The target is a DksA/TraR C4-type zinc finger protein from an unclassified Microbacterium.

Target sequence: MRTDRPAGTTMSAGELAQARRLLEAELDRRQDIIRELEPRAIPTIDPVAYLTAAATRRVMDQIDAALDRIAEGTYGRCVRCGAAIVAGRLEVIPHAETCIECQNDVEAA

Starting nanobody, numbered sequentially along the chain: EVQLVESGGGVVQPGGSLRLSCVASRILVRSVVMAWYRQTPGNQRDWLATISRRGATEYADSVKGRFTVSRDNAKNTVYLQMNSLRPEDTALYYCRDLRYGYWGQGTLVTVSS

Computed backbone of the complex, before any changes:
């Protein structure tokens, strides 16, 4: 009898530890960016810094959510369809929430 | 400014228990991922435990089954319950807000016979 994989993540403890390290490192880099930009990120004074800070915060929200998913045991699953996100995608974008197909659907909308 | 204040460290014998507290100000602990780390002299800080915004927990293998992270949202506090302490648990213990990157000052735990 074939044993189905458990619900949630299919990543090993070692893979999850690596993902956590990558996410924390990326969050640290983005925190540094925010700290540098925040004093001048005022739309009427430095609109480029303002927009860059806003974009950086959006990625940080995704990193927060990815860290939640690691702790919750669901990291590596598409939040939209539940399919496993291919490892290559997570290596490049460790905070990715969706598989490539669902990401394309969101962007097309 | 965000402040995180750890307390509850001290000297304890092997096999003993301690509960560490991390009281936050100017952020809500329920709104960010919080984590505990420890550091021995000359080494990087080691991750120990995480509590997600929804309260799910994850632990490093070295402390799993002995340490428990929890949160009291009304007191804006995160706890680390440490049981079955060993001499290798001797370290400075830090809490961290992972969203904004703030660290507490650390609280020293010494496990010695």
């Amino acid at each position: 009898m074939r044993t189905d994989r458990p619900a949630g993540t299919t990543m090993s403890a070692g893979e999850l530890a690596q993902a956590r390290r990558l996410l924390e490192a990326e969050l640290d880099r983005r925190q540094d960016i925010i700290r540098e930009l925040e004093p001048r990120a005022i739309p009427t004074i430095d609109p480029v810094a303002y927009l860059t800070a806003a974009a950086t915060r959006r990625v940080m929200d995704q990193i927060d959510a990815a860290l939640d998913r690691i702790a919750e045991g669901t990291y590596g699953r598409c939040v939209r369809c539940g399919a496993a996100i291919v490892a290559g995608r997570l290596e490049v974008i460790p905070h990715a929430e969706t598989c490539i197909e669902c990401q394309n659907d969101v962007e097309a909308a | 400014e965000v402040q995180l204040v750890e307390s509850g460290g001290g000297v304890v014998q092997p096999g003993g228990s301690l509960r560490l507290s991390c009281v936050a100000s100017r952020i809500l602990v329920r709104s960010v991922v919080m984590a505990w780390y420890r550091q021995t002299p000359g080494n990087q800080r080691d991750w120990l435990a995480t509590i997600s915004r929804r309260g799910a927990t994850e632990y490093a293998d070295s402390v799993k089954g002995r340490f428990t992270v929890s949160r009291d949202n009304a007191k804006n506090t995160v706890y680390l319950q440490m049981n079955s302490l060993r001499p290798e648990d001797t370290a400075l213990y830090y809490c961290r807000d992972l969203r904004y990157g703030y660290w507490g000052q650390g609280t020293l735990v010494t496990v010695s016979s």

All structures and binding changes here were predicted by computer, and none was measured experimentally.

## Design 1

The binder received tyrosine in place of Arg99, a CDR3 residue that formed salt bridges with the target's Asp61 and Asp64, packed against Met60 and hydrogen-bonded to Gln31 through the backbone. The predicted effect was strongly negative, with no reliable pose. That acidic patch probably needed a positive partner.

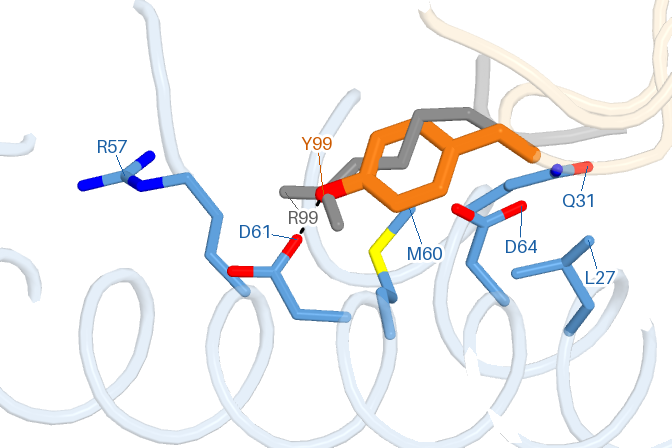
Tyrosine in place of Arg99 near target Asp61 and Asp64, with the old side chain gray, the new one orange and target residues blue. Dashes in these pictures mark polar contacts in a single prediction; the text goes by what most predictions agree on, which may be fewer bonds.

## Design 2

Alanine went in place of Ser52, phenylalanine in place of Arg99 and arginine in place of Tyr100. Ser52, in CDR2, had hydrogen-bonded to the target's Glu72, and Tyr100 had a backbone bond to its Arg35. The modelled interface deteriorated sharply, leaving the pose uncertain. Removing the charge at 99 was again a suspect.

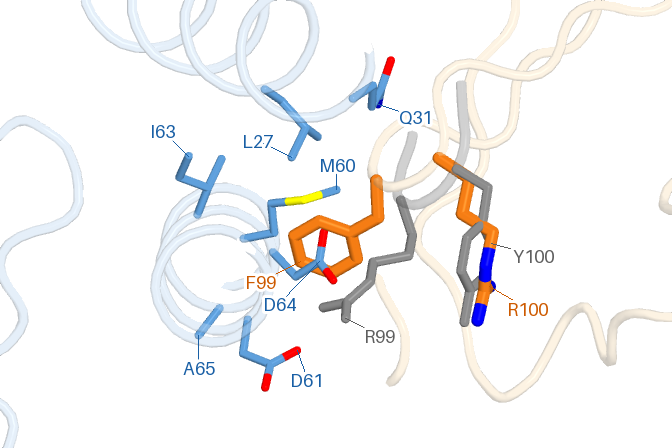
Phenylalanine at 99 and arginine at 100, overlaid on the baseline pose near target Gln31, Asp61 and Asp64.

## Design 3

CDR3 took tyrosine in place of Arg96, isoleucine in place of Leu98 and threonine in place of Tyr102. On the target, these had respectively paired with Asp28, packed against Leu67 and grazed Arg35. A predicted loss followed. No pose was dependable, but breaking the Asp28 salt bridge may have contributed.

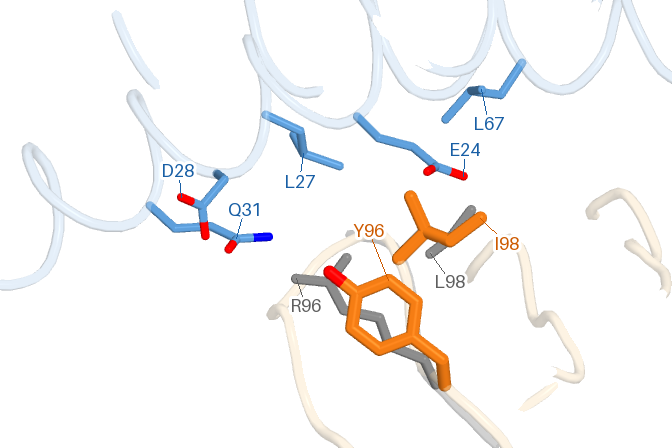
Tyrosine at 96 and isoleucine at 98, with target Asp28, Gln31 and Leu67.

## Design 4

This design put threonine in place of both Val33 and Ser52, and asparagine in place of Glu58. Val33, in CDR1, had rested on the target's Leu67, while Glu58 paired with its Arg20. The predicted effect was negative and the placement unresolved. Neutral asparagine could not form that salt bridge, one possible cause.

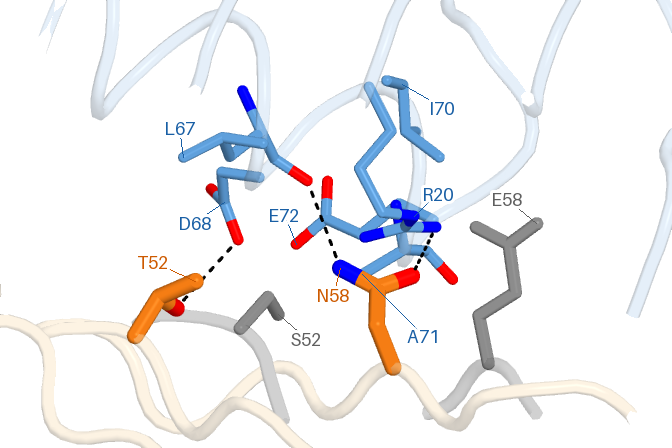
Asparagine at 58 and threonine at 52, with target Arg20, Asp68 and Glu72.

## Design 5

Tyrosine in place of Ser52 and leucine in place of Arg96 altered partners of the target's Glu72 and Asp28. The predicted loss was large, and no convincing pose emerged. Crowding at 52 or the missing charge at 96 could have been responsible.

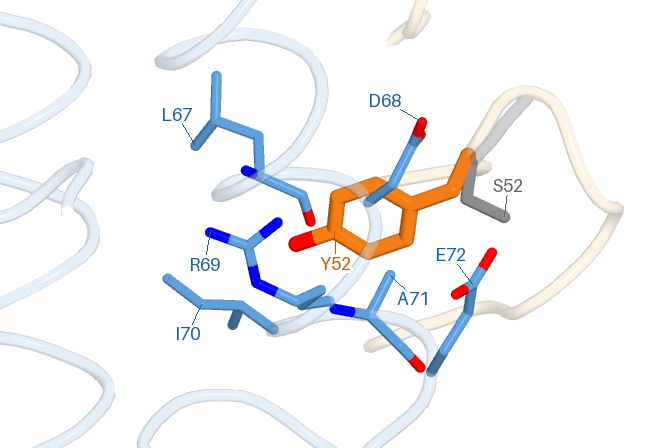
Tyrosine at 52, overlaid on the baseline pose beside target Asp68 and Glu72.

## Design 6

Serine in place of Val32, which had no stable contact, accompanied threonine in place of Val33 and Ser52, neighbors of the target's Leu67 and Glu72. The modelled interface deteriorated badly, without a trustworthy pose. Both threonines had appeared in design 4, suggesting that at least one fitted poorly.

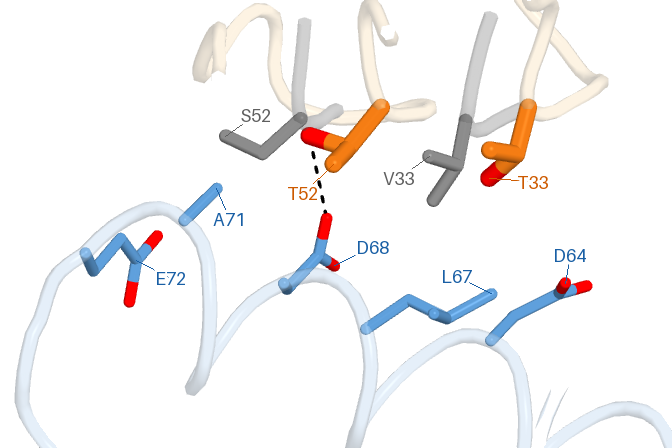
Threonines at 33 and 52, with target Leu67, Asp68 and Glu72.

## Design 7

The sole substitution was lysine in place of Tyr100, whose backbone bonded to the target's Arg35. Predicted binding was essentially unchanged, and the starting sequence remained the baseline. Lysine only brushed Gln31 and Arg35, so the aromatic ring seemed dispensable.

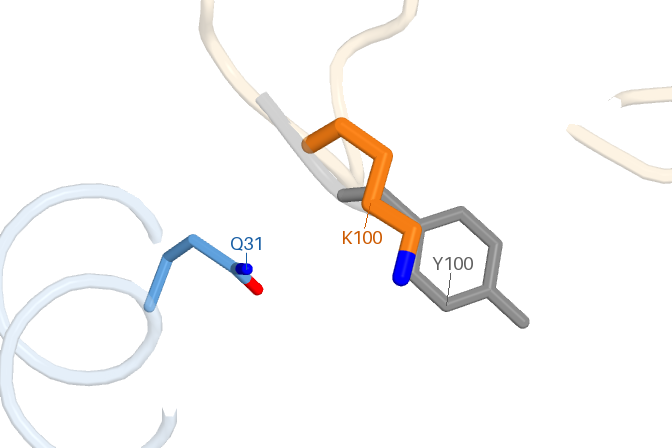
Lysine in place of Tyr100, beside target Gln31.

## Design 8

Aspartate in place of Glu58 and lysine in place of Arg99 modified the residues paired with the target's Arg20 and its Asp61–Asp64 patch. The modelled interface improved greatly, and this became the baseline.

Asp58 kept the Arg20 salt bridge, while Lys99 paired with Asp61 and packed against Asp64. Binder Val33 gained a backbone bond to Asp64 and packing on Asp64 and Asp68, although the backbone bonds at 98 and 100 disappeared. Shorter side chains with the same charges may have let the binder sit closer, but neither substitution was tested alone.

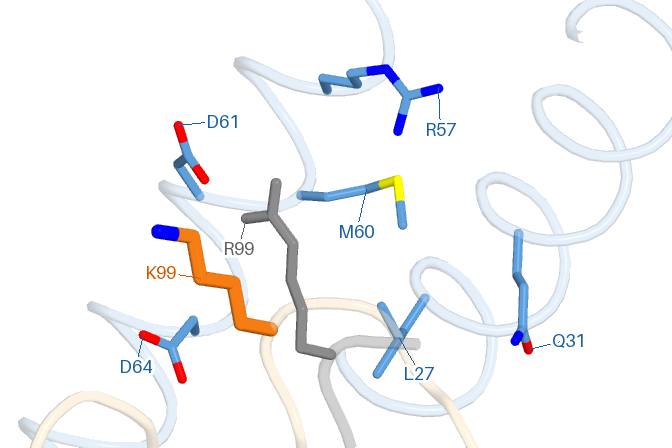
Lysine in place of Arg99, with target Met60, Asp61 and Asp64.

## Design 9

The binder took asparagine in place of Arg54, leucine in place of Thr57 and serine in place of Lys99. Arg54 and Lys99 had paired with the target's Glu72 and Asp61; Thr57 scarcely reached its Ala71. The predicted effect was severely negative, with no credible pose, plausibly because the acidic helix lost positive partners.

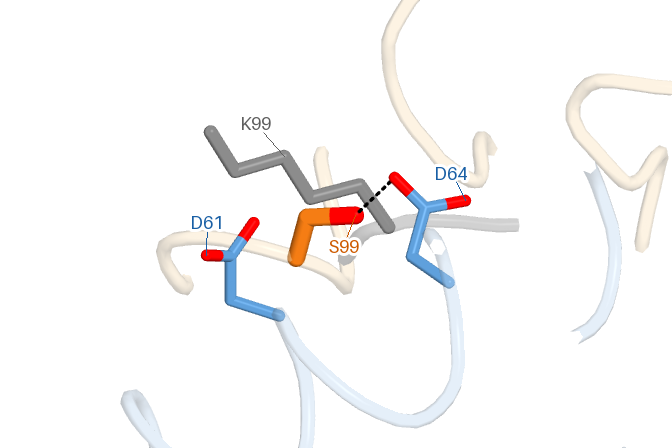
Serine in place of Lys99, with target Asp61 and Asp64.

## Design 10

Proline went in place of Leu28, serine in place of Leu98 and methionine in place of Tyr100. Leu28 had no lasting contact, Leu98 lay against the target's Leu67, and Tyr100 now only skimmed its Leu27, Gln31 and Met60. The result was a predicted gain, and all three were carried forward.

Ser98 hydrogen-bonded to the target's Asp64 and Met100 made a backbone bond to its Gln31, while Pro28 still had no stable contact. A hydroxyl may have suited the nearby carboxylate better than leucine did, though its share of the gain was unknown.

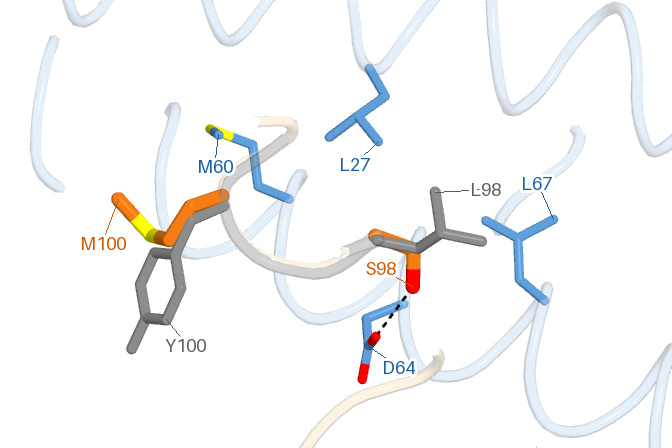
Serine at 98 and methionine at 100, with target Leu27, Met60, Asp64 and Leu67.

## Design 11

Isoleucine in place of Val33 and tyrosine in place of Ser52 enlarged residues hydrogen-bonded to the target's Asp64 and Glu72. The modelled interface deteriorated markedly. Both bonds vanished, and Tyr52 lay across Leu67, Asp68 and Ala71. The binder shifted, separating its framework Tyr37 and Trp47 from the target's Glu24 and Arg20. The added bulk probably displaced it.

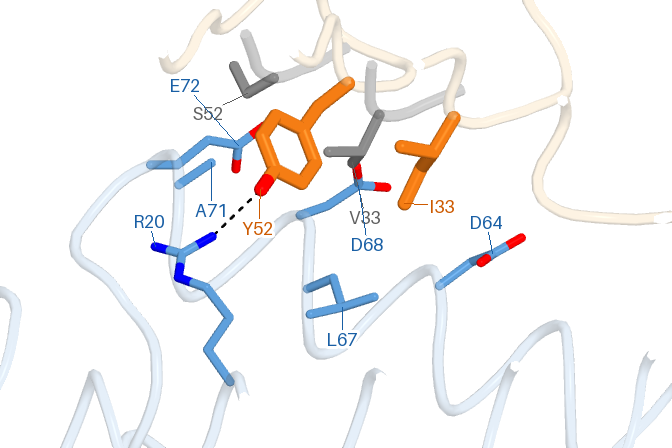
Isoleucine at 33 and tyrosine at 52, with target Asp64, Leu67, Asp68 and Glu72.

## Design 12

Isoleucine was placed at two binder positions, in place of Val33, which met the target's Asp64, Leu67 and Asp68, and of Lys99, the partner of its Asp61. A large predicted loss came with an indeterminate pose, consistent with earlier designs lacking a charge at 99.

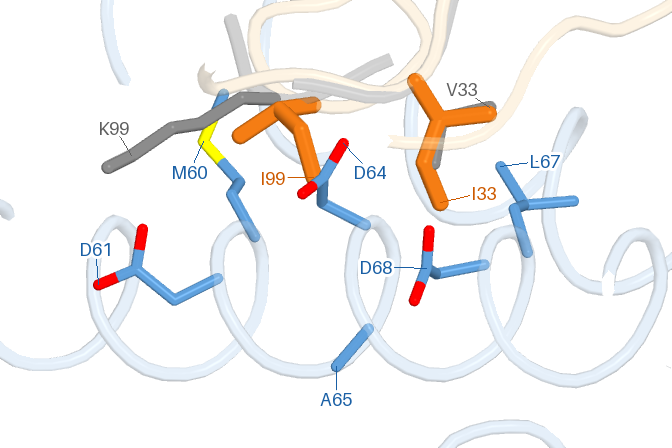
Isoleucines at 33 and 99, overlaid on the baseline pose near target Asp61, Asp64 and Leu67.

## Design 13

This design had tyrosine in place of both Ser52 and Ser98, and serine in place of Met100. The old residues hydrogen-bonded to the target's Glu72, Asp64 and Gln31, respectively. The predicted effect was strongly negative, and the binder could not be placed reliably. The rings may have been too large for sites that held serine.

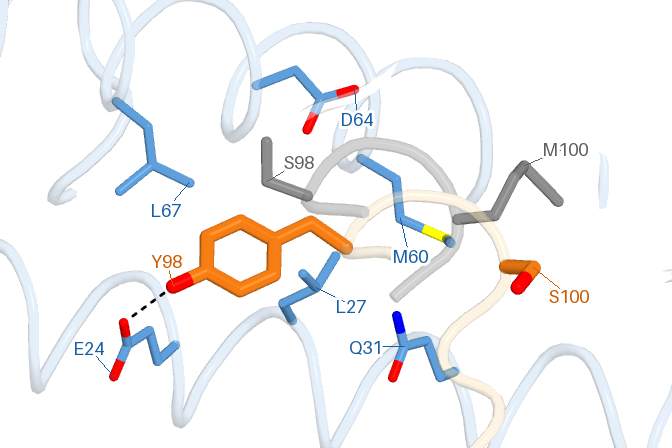
Tyrosine at 98 and serine at 100, with target Gln31, Asp64 and Leu67.

## Design 14

CDR3 received isoleucine in place of Gly101, which had only grazed the target's Leu27 and Gln31. The modelled interface improved, giving a new baseline.

Ile101 packed against the target's Ile34 and formed a backbone bond with Arg35, while binder Arg96 gained a hydrogen bond to Gln31. Nonpolar packing and a stiffer loop probably helped, even though binder Glu1 moved near the like-charged target Glu38.

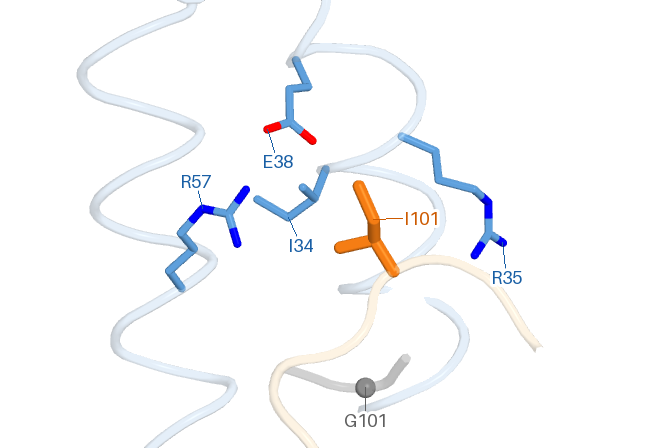
Isoleucine in place of Gly101, with the earlier binder overlaid on the new pose, near target Ile34 and Arg35.

## Design 15

Glycine in place of Met100 removed the side chain of a residue whose backbone bonded to the target's Gln31. There was a predicted loss. That bond survived and other contacts came and went, offering no clear explanation. Extra loop flexibility was a possible cause.

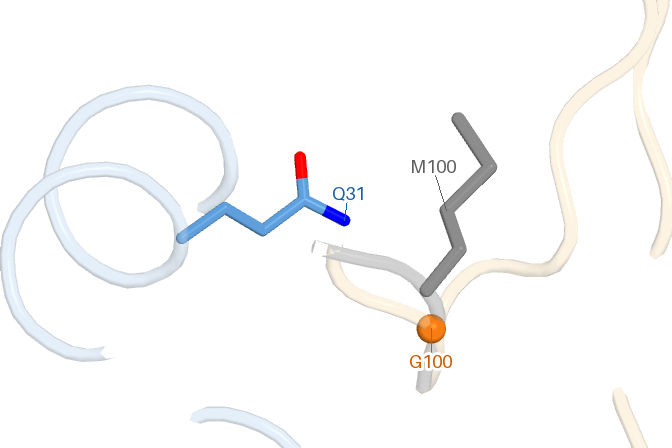
Glycine in place of Met100, beside target Gln31.

## Design 16

Asparagine in place of Ser31, at the fringe of the target's Asp64, was combined with alanine in place of Ile101, the partner of its Ile34 and Arg35. The predicted loss was substantial. Asn31 made no stable contact, Ala101 settled on Leu27 and Gln31 instead, and binder Arg96 lost its Gln31 bond. Alanine was probably too short to reach Ile34, though Asn31 may also have mattered.

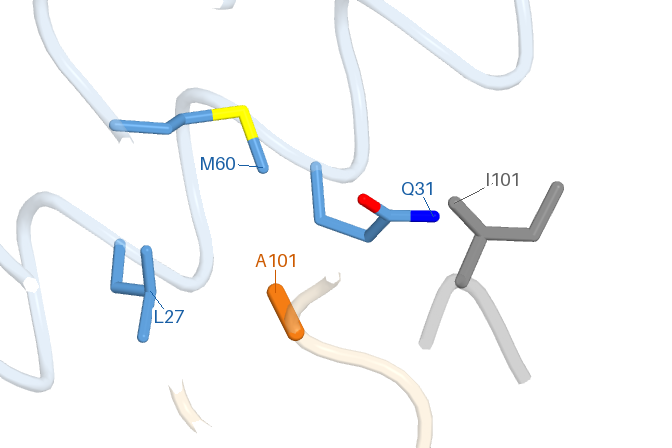
Alanine in place of Ile101, with the earlier binder overlaid on the new pose, near target Leu27, Gln31 and Met60.

## Design 17

The substitutions were tryptophan in place of Val33, which lay on the target's Asp64, Leu67 and Asp68, and isoleucine in place of Ala56, which touched its Glu72. The modelled interface deteriorated. Most contacts persisted, but binder residues 32 and 33 stopped packing against Asp64, suggesting a poorer fit for the large ring.

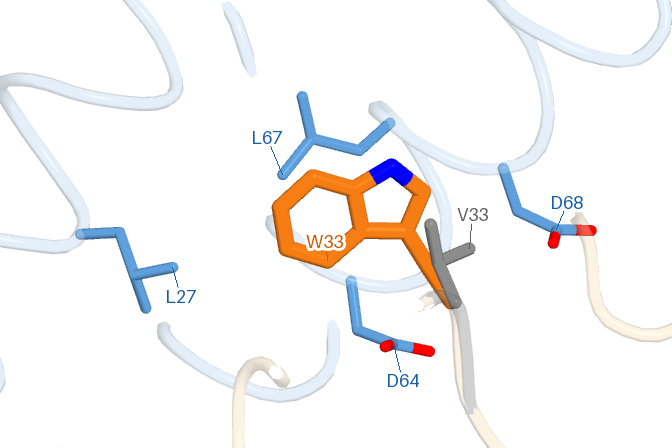
Tryptophan in place of Val33, with target Asp64, Leu67 and Asp68.

## Design 18

The binder took tryptophan in place of Asp58, the salt-bridge partner of the target's Arg20. The predicted effect was heavily negative, and no firm pose remained. Lost charge, added bulk or both could explain it.

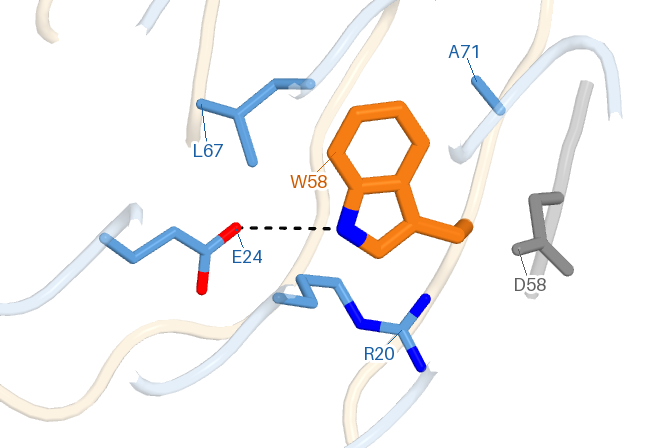
Tryptophan in place of Asp58, with target Arg20, Glu24 and Ala71.

## What the predictions favor

Design 14 was the best overall, with a confidently modelled interface and a large predicted gain over the start. It carried Pro28, Asp58, Ser98, Lys99, Met100 and Ile101.

Its sequence: EVQLVESGGGVVQPGGSLRLSCVASRIPVRSVVMAWYRQTPGNQRDWLATISRRGATDYADSVKGRFTVSRDNAKNTVYLQMNSLRPEDTALYYCRDSKMIYWGQGTLVTVSS

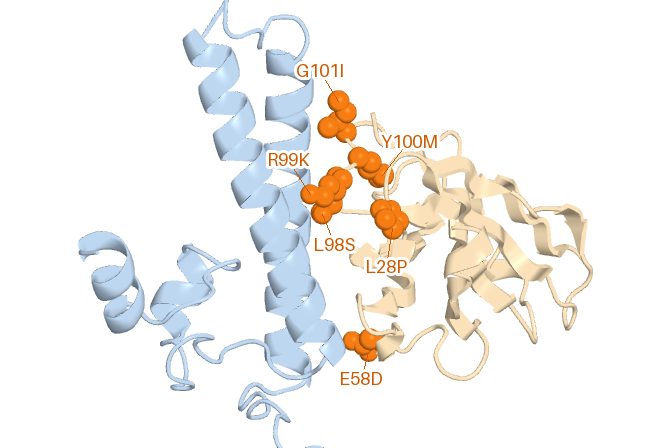
The final complex, with the target pale blue, the binder pale orange and side chains that differ from the start as orange spheres.

The predictions favored charges that complemented the target's helices: binder Lys99 against Asp61, Asp58 against Arg20, and the retained Arg96, Arg53 and Arg54 against Asp28, Asp64 and Glu72, respectively. They also favored small residues along the target's Asp64–Glu72 stretch, namely valine at binder position 33 and hydrogen-bonding serines at 52 and 98. A branched nonpolar side chain at 101 suited the target's Ile34, while framework Tyr37 and Trp47 met its Glu24 and Arg20. Position 100 appeared to accept varied long side chains.

The choices to avoid were neutral residues at 58 or 99, glycine at 100 and, on the weaker evidence of combined substitutions, loss of Arg96, alanine at 101 or added bulk at 33 and 52.